# Substitutions in a minibinder against a cyanobacterial DUF218 protein

The starting design is a 68-residue helical minibinder, set against a DUF218 domain-containing protein from Cyanophyceae.

Target sequence: MVSHVVVTEGLVFREDLAQHYFLSNYFEAVLKQVLKQVSETEKVYISPGNCFDCPESEEDYAAKYLINSRPELKVFVPKTIKDRPYLDTFDNARLLRKWLEQQEQWPLGEVILYCNKPHALRSQLMFKLCGYNVQQVMTSYPELANRTMPLRLVFYHYLPAHLLYELVALVYNVIRFYQSKNSLKN

Starting binder: QELPEFDSLLDARNYGIDLIQGGAPPDPEIRRRLEHAVDSMERLAEDPTDRMMYETFRRYVESYLASL

Computed backbone of the complex, before any changes:
């Protein structure tokens, strides 16, 4: 039985829907893929993410989305101490693992990882480096029509800037992994 | 007739899902355990997300029990 792991992919402000913050189109596309692929008996783990000045976190909004759509799903939202002001993909993998260890559920068996298509390499690498048995990466990418986006997400829309961003982020996450390697041993 | 105690809303929810997925007919004991899980979720709900999770699960359990 495989475990499904969701990479958190951002929040945006949506005043037109009577809500101040909402799942980004990227994150919603990822969650729609989860709803299509997960069977009723399988478990879904949502990695810890950021709040982006919202009342709740990325993982809380994602859990609401999944449960409202398929209330029979076993959805796990980690209750971890977020030890940095901004969590990146390495933090998503690292903090979820720490929570799974506390719950005596580590290691997971085979993992299907869900993320945006541009994120796939970095997400797969960071989760594998954190010890996850990633068997498959299910990627999603939304249609771009009618978008309003925070500045921090604009890099995903411009191919050269997007590639540069992913390269820089990959190097930074690898450096962070080696800096934290001794704490994982402890 | 011991009923489990839960540390979190999601643990109570997962307990209820496991009962439903176990396939046992909803005899009075299964009904009692499902109602306990739902009541535990109500008591453990602290923020608006928790309350929505509780309400959604309560309706799911009610639909399940009514379908049998």
């Amino acid at each position: 039985m495989v475990s499904h792991v969701v990479v958190t992919e951002g929040l945006v402000f949506r005043e037109d829907l009577a809500q101040h913050y909402f799942l980004s189109n990227y994150f919603e596309a990822v969650l729609k893929q989860v709803l299509k692929q997960v069977s009723e008996t399988e478990k879904v783990y949502i990695s810890p993410g950021n709040c982006f000045d919202c009342p709740e976190s990325e993982e809380d909004y994602a859990a609401k989305y999944l449960i409202n759509s398929r209330p029979e799903l076993k959805v796990f939202v980690p209750k971890t101490i977020k030890d940095r002001p901004y969590l990146d993909t390495f933090d998503n993998a690292r903090l979820l693992r720490k929570w799974l260890e506390q719950q005596e559920q580590w290691p997971l068996g085979e993992v299907i990882l869900y993320c945006n298509k541009p994120h796939a390499l970095r997400s797969q690498l960071m989760f594998k480096l954190c010890g996850y048995n990633v068997q498959q990466v299910m990627t999603s990418y939304p249609e771009l029509a009618n978008r309003t986006m925070p500045l921090r997400l604009v890099f995903y829309h411009y191919l050269p800037a997007h590639l540069l961003y992913e390269l820089v982020a990959l190097v930074y996450n690898v450096i962070r992994f080696y800096q934290s390697k001794n704490s994982l041993k402890n | 007739q011991e009923l489990p105690e839960f540390d979190s809303l999601l643990d109570a929810r997962n307990y209820g899902i496991d009962l439903i997925q176990g396939g046992a007919p909803p005899d009075p004991e299964i009904r009692r355990r499902l109602e306990h899980a739902v009541d535990s979720m109500e008591r453990l709900a602290e923020d608006p997300t928790d309350r929505m999770m509780y309400e959604t699960f309560r309706r799911y359990v009610e639909s399940y029990l009514a379908s049998l």

The binder's first helix lies along the target loop from Pro71 to Val77, where binder Asp18 forms a salt bridge with target Lys74. Its third helix rests on the target helix bearing Ala63, Lys64, Ile67 and Asn68. All structures here are modeled, so every effect on binding is a prediction rather than a measurement.

## Trial 1

Threonine goes in place of binder Ser8, a loop residue with no steady contact, and lysine in place of Arg13, which touches target Ile67 and hydrogen-bonds to the Pro71 and Leu73 backbone. Following these substitutions, the complex shows improved predicted binding, and the variant becomes the running best.

Thr8 reaches target Lys79, while Lys13 keeps arginine's contacts and also packs against Pro71. Either could account for the gain.

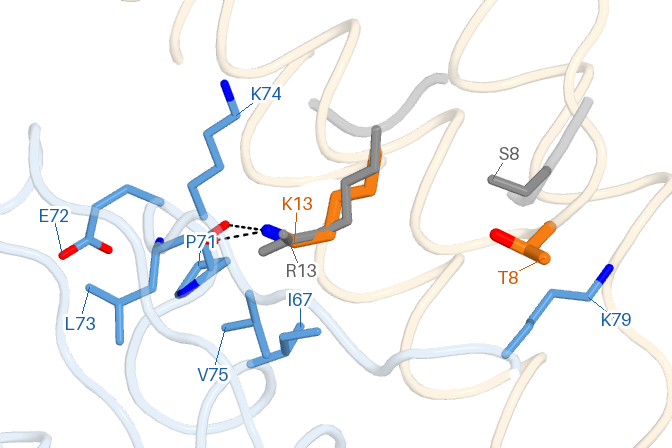
Lys13 and Thr8 near target Ile67, Pro71, Leu73 and Lys79, with old side chains gray, new ones orange and target residues blue. Only one of the repeated predictions is pictured each time, with dashes for its possible hydrogen bonds; only those that persist from model to model count as bonds in the text.

## Trial 2

Next come tyrosine in place of binder Met53, which rests on target Lys64 and Ile67, and isoleucine in place of Tyr60, which covers target Pro71 and Glu72. The pair hurts predicted binding badly and is dropped.

No reliable bound arrangement emerges. Added bulk at 53 or the lost ring at 60 could be responsible.

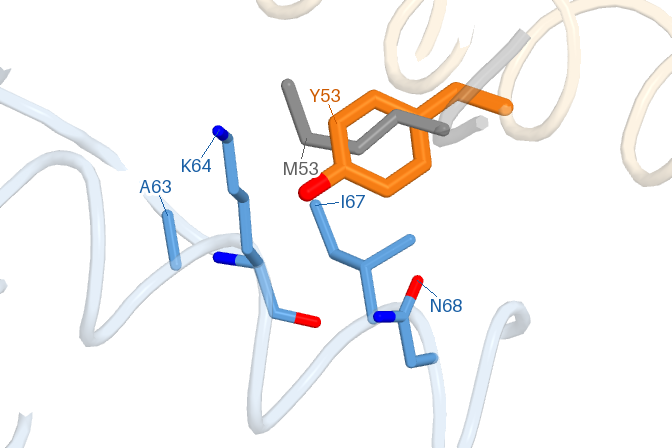
Tyrosine in place of Met53, with target Ala63, Lys64, Ile67 and Asn68.

## Trial 3

Glutamine goes in place of binder Asp7, which grazes target Lys79, and tyrosine in place of Asn14, which hydrogen-bonds to the target's Val75 backbone. Carrying both, the binder is expected to attach far less firmly, and neither is kept.

Its placement becomes uncertain. Losing the asparagine's bond is a plausible cause, although the effects are not separated.

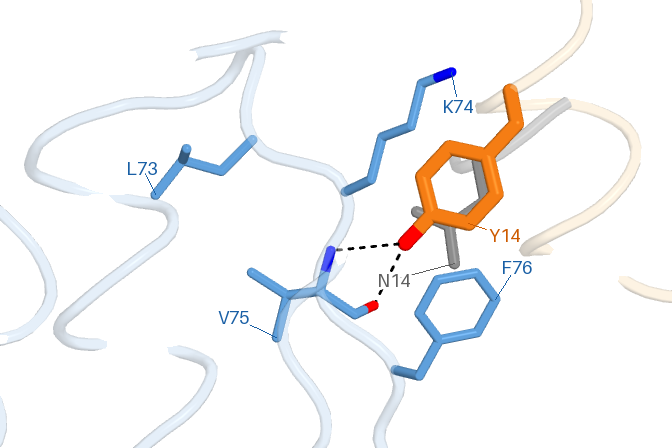
Tyrosine in place of Asn14, beside target Leu73 through Phe76.

## Trial 4

Proline in place of binder Asn14 alters that same partner of target Val75, this time alone. The calculation suggests much poorer binding, so asparagine stays.

The model finds no convincing complex. Proline cannot donate a hydrogen bond and probably distorts the first helix too.

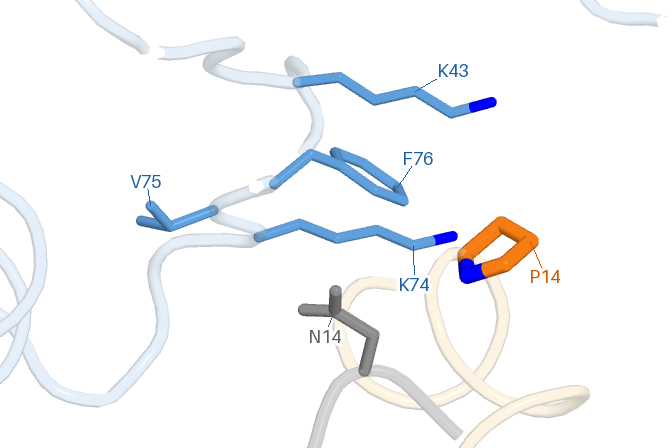
Proline in place of Asn14, overlaid on the earlier pose near target Lys74, Val75 and Phe76.

## Trial 5

Tyrosine goes in place of binder Leu10, which touches only target Val77. This appears to improve predicted binding greatly, giving a new running best.

Tyr10 retains Val77, extends to target Ala63 and Ile67, and hydrogen-bonds to Asp60, although binder Thr8 leaves target Lys79. The ring likely fills a nonpolar patch while its hydroxyl meets the acid at the edge.

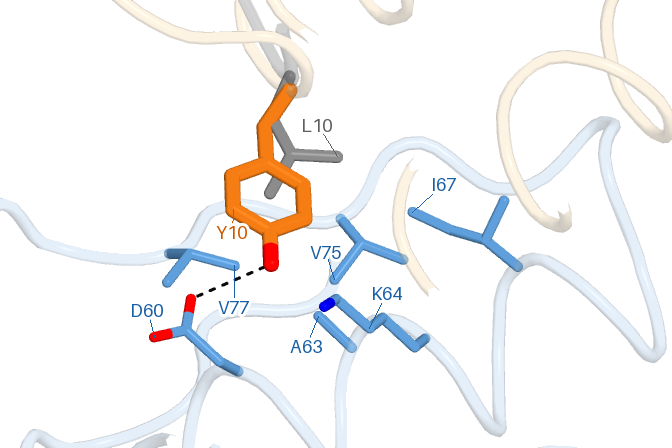
Tyrosine in place of Leu10, among target Asp60, Ala63, Ile67 and Val77.

## Trial 6

Isoleucine goes in place of binder Met53, which spans target Lys64 and Ile67. Following this substitution, computed binding is severely impaired, and methionine remains.

Ile53 reaches only Ile67. Binder Tyr10 also loses its bond to target Asp60, and binder Asp47 its salt bridge to target Lys64. A short side chain branching near the backbone may seat the helix poorly.

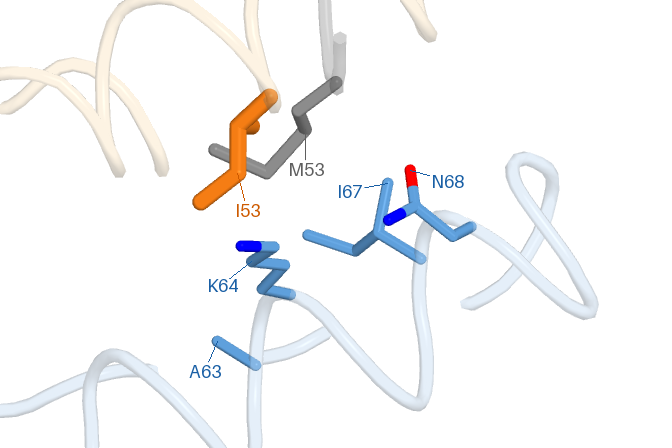
Isoleucine in place of Met53, facing target Ala63, Lys64 and Ile67.

## Trial 7

Consider valine in place of binder Lys13, which lies against target Ile67 and Pro71 and bonds to the Pro71 and Leu73 backbone. It hurts modeled binding considerably and is discarded.

The binder has no dependable position. Valine presumably fails because it has neither the reach nor a donor for those backbone carbonyls.

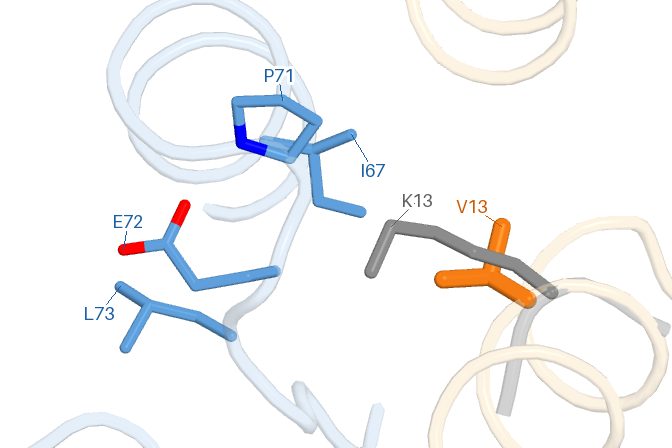
Valine in place of Lys13, superimposed on the earlier pose near target Ile67, Pro71 and Leu73.

## Trial 8

Glutamine goes in place of binder Asp50, which forms a salt bridge with target Lys64 but sits near the like-charged Glu56. Carrying it, the binder is predicted to attach more firmly, and this becomes the running best.

Gln50 hydrogen-bonds to target Asp60, and binder Thr8 returns to target Lys79. Binder Asp47 and Thr49 lose their polar links to target Lys64. The longer side chain may fit this spot better, offsetting the lost salt bridges.

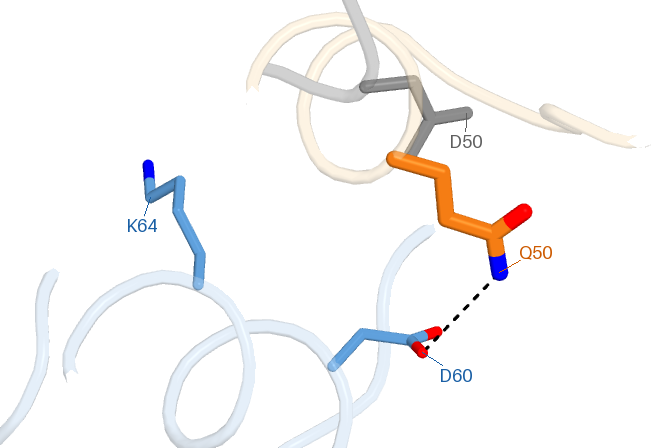
Glutamine in place of Asp50, near target Asp60 and Lys64.

## Trial 9

Leucine goes in place of binder Gln21, which hydrogen-bonds to the target's Glu40 backbone. Modeling suggests poorer binding, so glutamine is retained.

Leu21 merely brushes Glu40, apparently gaining too little packing to repay the missing bond.

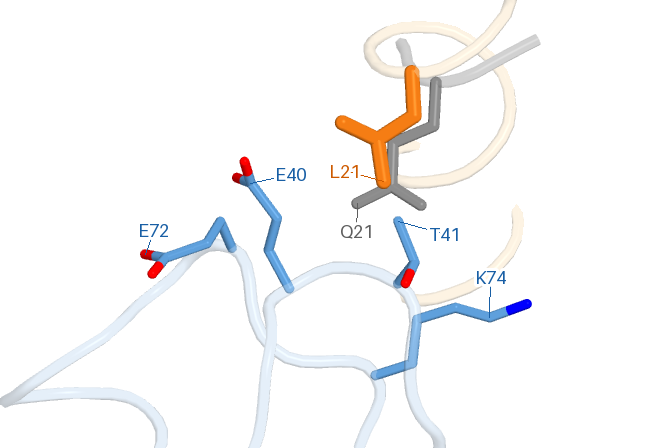
Leucine in place of Gln21, near target Glu40, Thr41 and Lys74.

## Trial 10

Glutamate goes in place of binder Lys13, the donor to the target's Pro71 and Leu73 backbone, and asparagine in place of Tyr60, which covers target Pro71 and Glu72. Together they appear to impair predicted binding heavily and are set aside.

No trustworthy complex results. A carboxylate should be unwelcome beside backbone carbonyls, and asparagine offers little packing surface, but their shares are unknown.

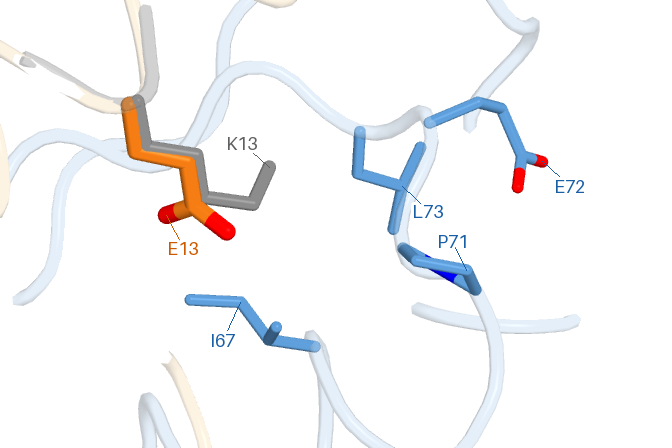
Glutamate in place of Lys13, laid onto the earlier pose beside target Ile67, Pro71 and Leu73.

## Trial 11

Tryptophan goes in place of binder Ile17, which sits against target Glu72 and Lys74. Following the substitution, the complex shows much weaker predicted binding, so the running best stands.

Trp17 gives up Lys74, lying on Pro71 and Glu72 and bonding to the Pro71 backbone. Binder Tyr10 and Gln21 lose their bonds to target Asp60 and Glu40, suggesting that the large ring displaces the first helix.

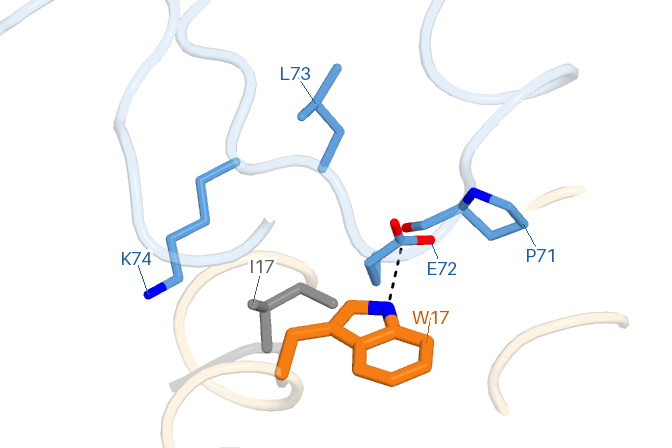
Tryptophan in place of Ile17, beside target Pro71, Glu72 and Lys74.

## Trial 12

Here valine goes in place of binder Ile17, against target Glu72 and Lys74, and serine in place of Asp47, which touches target Glu56 and lies near Asp60. The combination helps predicted binding and becomes the running best.

Val17 keeps both contacts, while Ser47 hydrogen-bonds to Glu56. Trading repulsion for a bond is an attractive explanation, but neither substitution is tested alone.

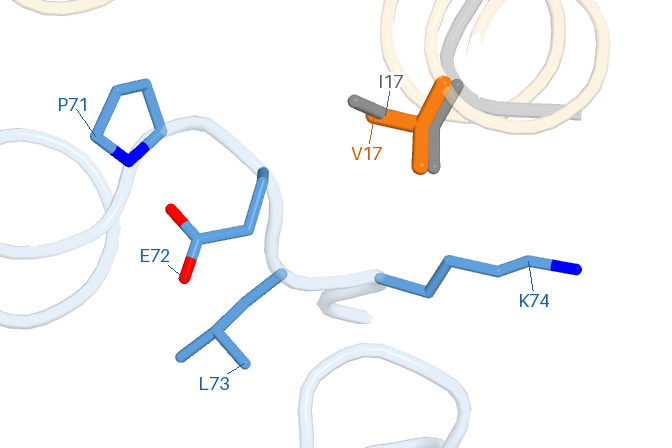
Valine in place of Ile17, near target Glu72 and Lys74.

## Trial 13

Glutamine goes in place of binder Tyr10, which bonds to target Asp60 and covers Ala63, Ile67 and Val77. Carrying it, the binder is expected to hold far less firmly, and tyrosine stays.

Gln10 keeps only Val77, while binder Asn14 and Gln50 lose their bonds to target Val75 and Asp60. Polarity alone seems unable to replace the ring's reach and surface.

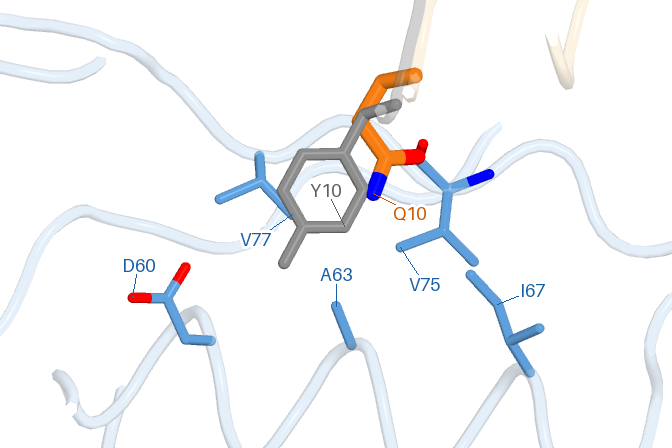
Glutamine in place of Tyr10, among target Asp60, Ala63, Ile67 and Val77.

## Trial 14

Glutamate goes in place of binder Gln50, a hydrogen-bond partner of target Asp60. The calculation suggests essentially unchanged binding, and the running best keeps glutamine.

Glu50 loses the bond and puts a like charge near Asp60, so the contacts do not explain the tolerance. Length may matter more here than charge.

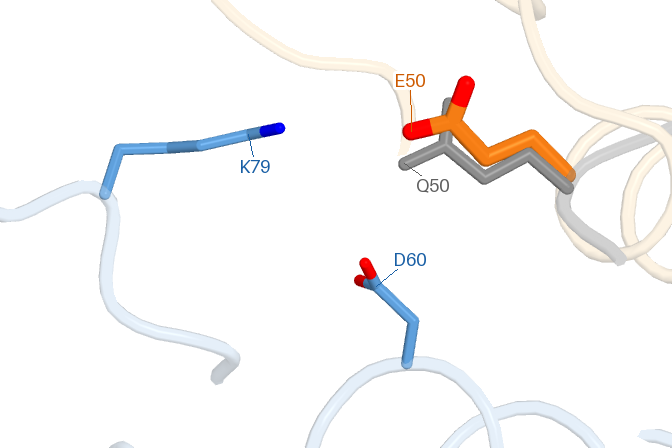
Glutamate in place of Gln50, with target Asp60 and Lys79.

## Trial 15

Tyrosine goes in place of binder Met53, on target Ala63, Lys64 and Ile67, and tryptophan in place of Tyr60, on target Pro71 and Glu72. The pair appears to have little effect on predicted binding and is not adopted.

Tyr53 holds Ala63 and Ile67, and Trp60 preserves tyrosine's contacts. This points to Ile60 as the trouble in trial 2, although the binder has changed elsewhere since then.

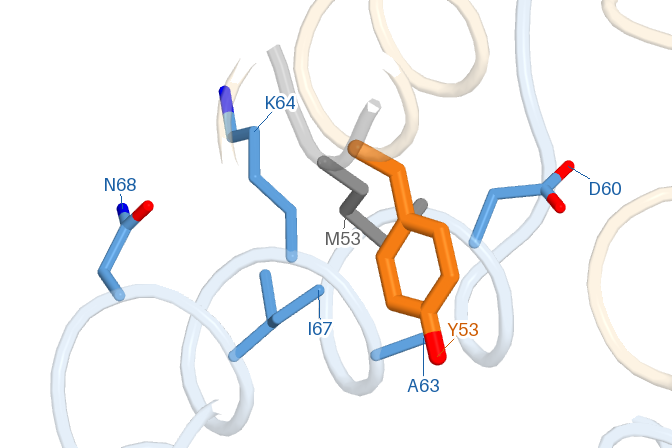
Tyrosine in place of Met53, facing target Ala63, Lys64 and Ile67.

## Trial 16

Aspartate goes in place of binder Asn14, which touches target Lys74 and bonds to the Val75 backbone. Following this substitution, modeled binding is greatly impaired, and the variant is dropped.

Asp14 touches only target Phe76. Since the two side chains are similar in size, the missing amide donor is the likely cause.

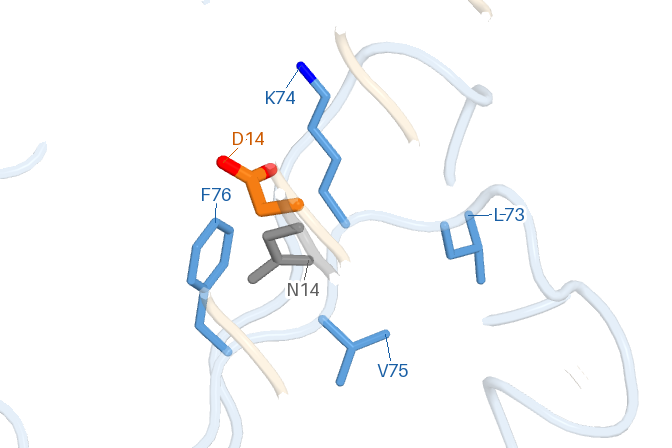
Aspartate in place of Asn14, near target Lys74, Val75 and Phe76.

## What the target favors

The overall best comes from trial 12 and carries Thr8, Tyr10, Lys13, Val17, Ser47 and Gln50. Its interface is modeled with confidence, and its predicted binding is far better than the starting design's.

Final binder: QELPEFDTLYDAKNYGVDLIQGGAPPDPEIRRRLEHAVDSMERLAESPTQRMMYETFRRYVESYLASL

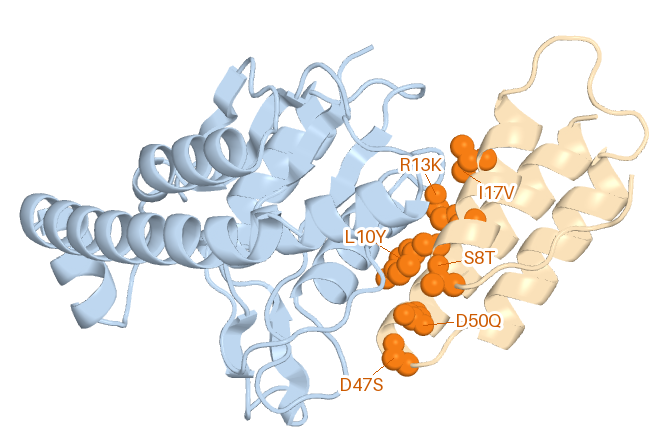
The final complex, with the target pale blue, the binder pale orange and the substituted side chains as orange spheres.

On the binder's first helix, the predictions favor tyrosine at 10, bridging target Asp60 and the Ala63, Ile67 and Val77 patch. They also favor hydrogen-bond donors for the target's exposed backbone: lysine or arginine at 13, asparagine at 14 and glutamine at 21. Position 17 suits a compact nonpolar side chain such as valine or isoleucine.

On the binder's other contact surface, serine at 47 and glutamine or glutamate at 50 are compatible with target Glu56 and Asp60. Position 53 takes methionine, or tyrosine when paired with Trp60. Position 60 seems to prefer an aromatic ring over target Pro71, though it is never varied alone.

The predictions argue against removing the donors at 13, 14 or 21, and against glutamine at 10, tryptophan at 17 and isoleucine at 53.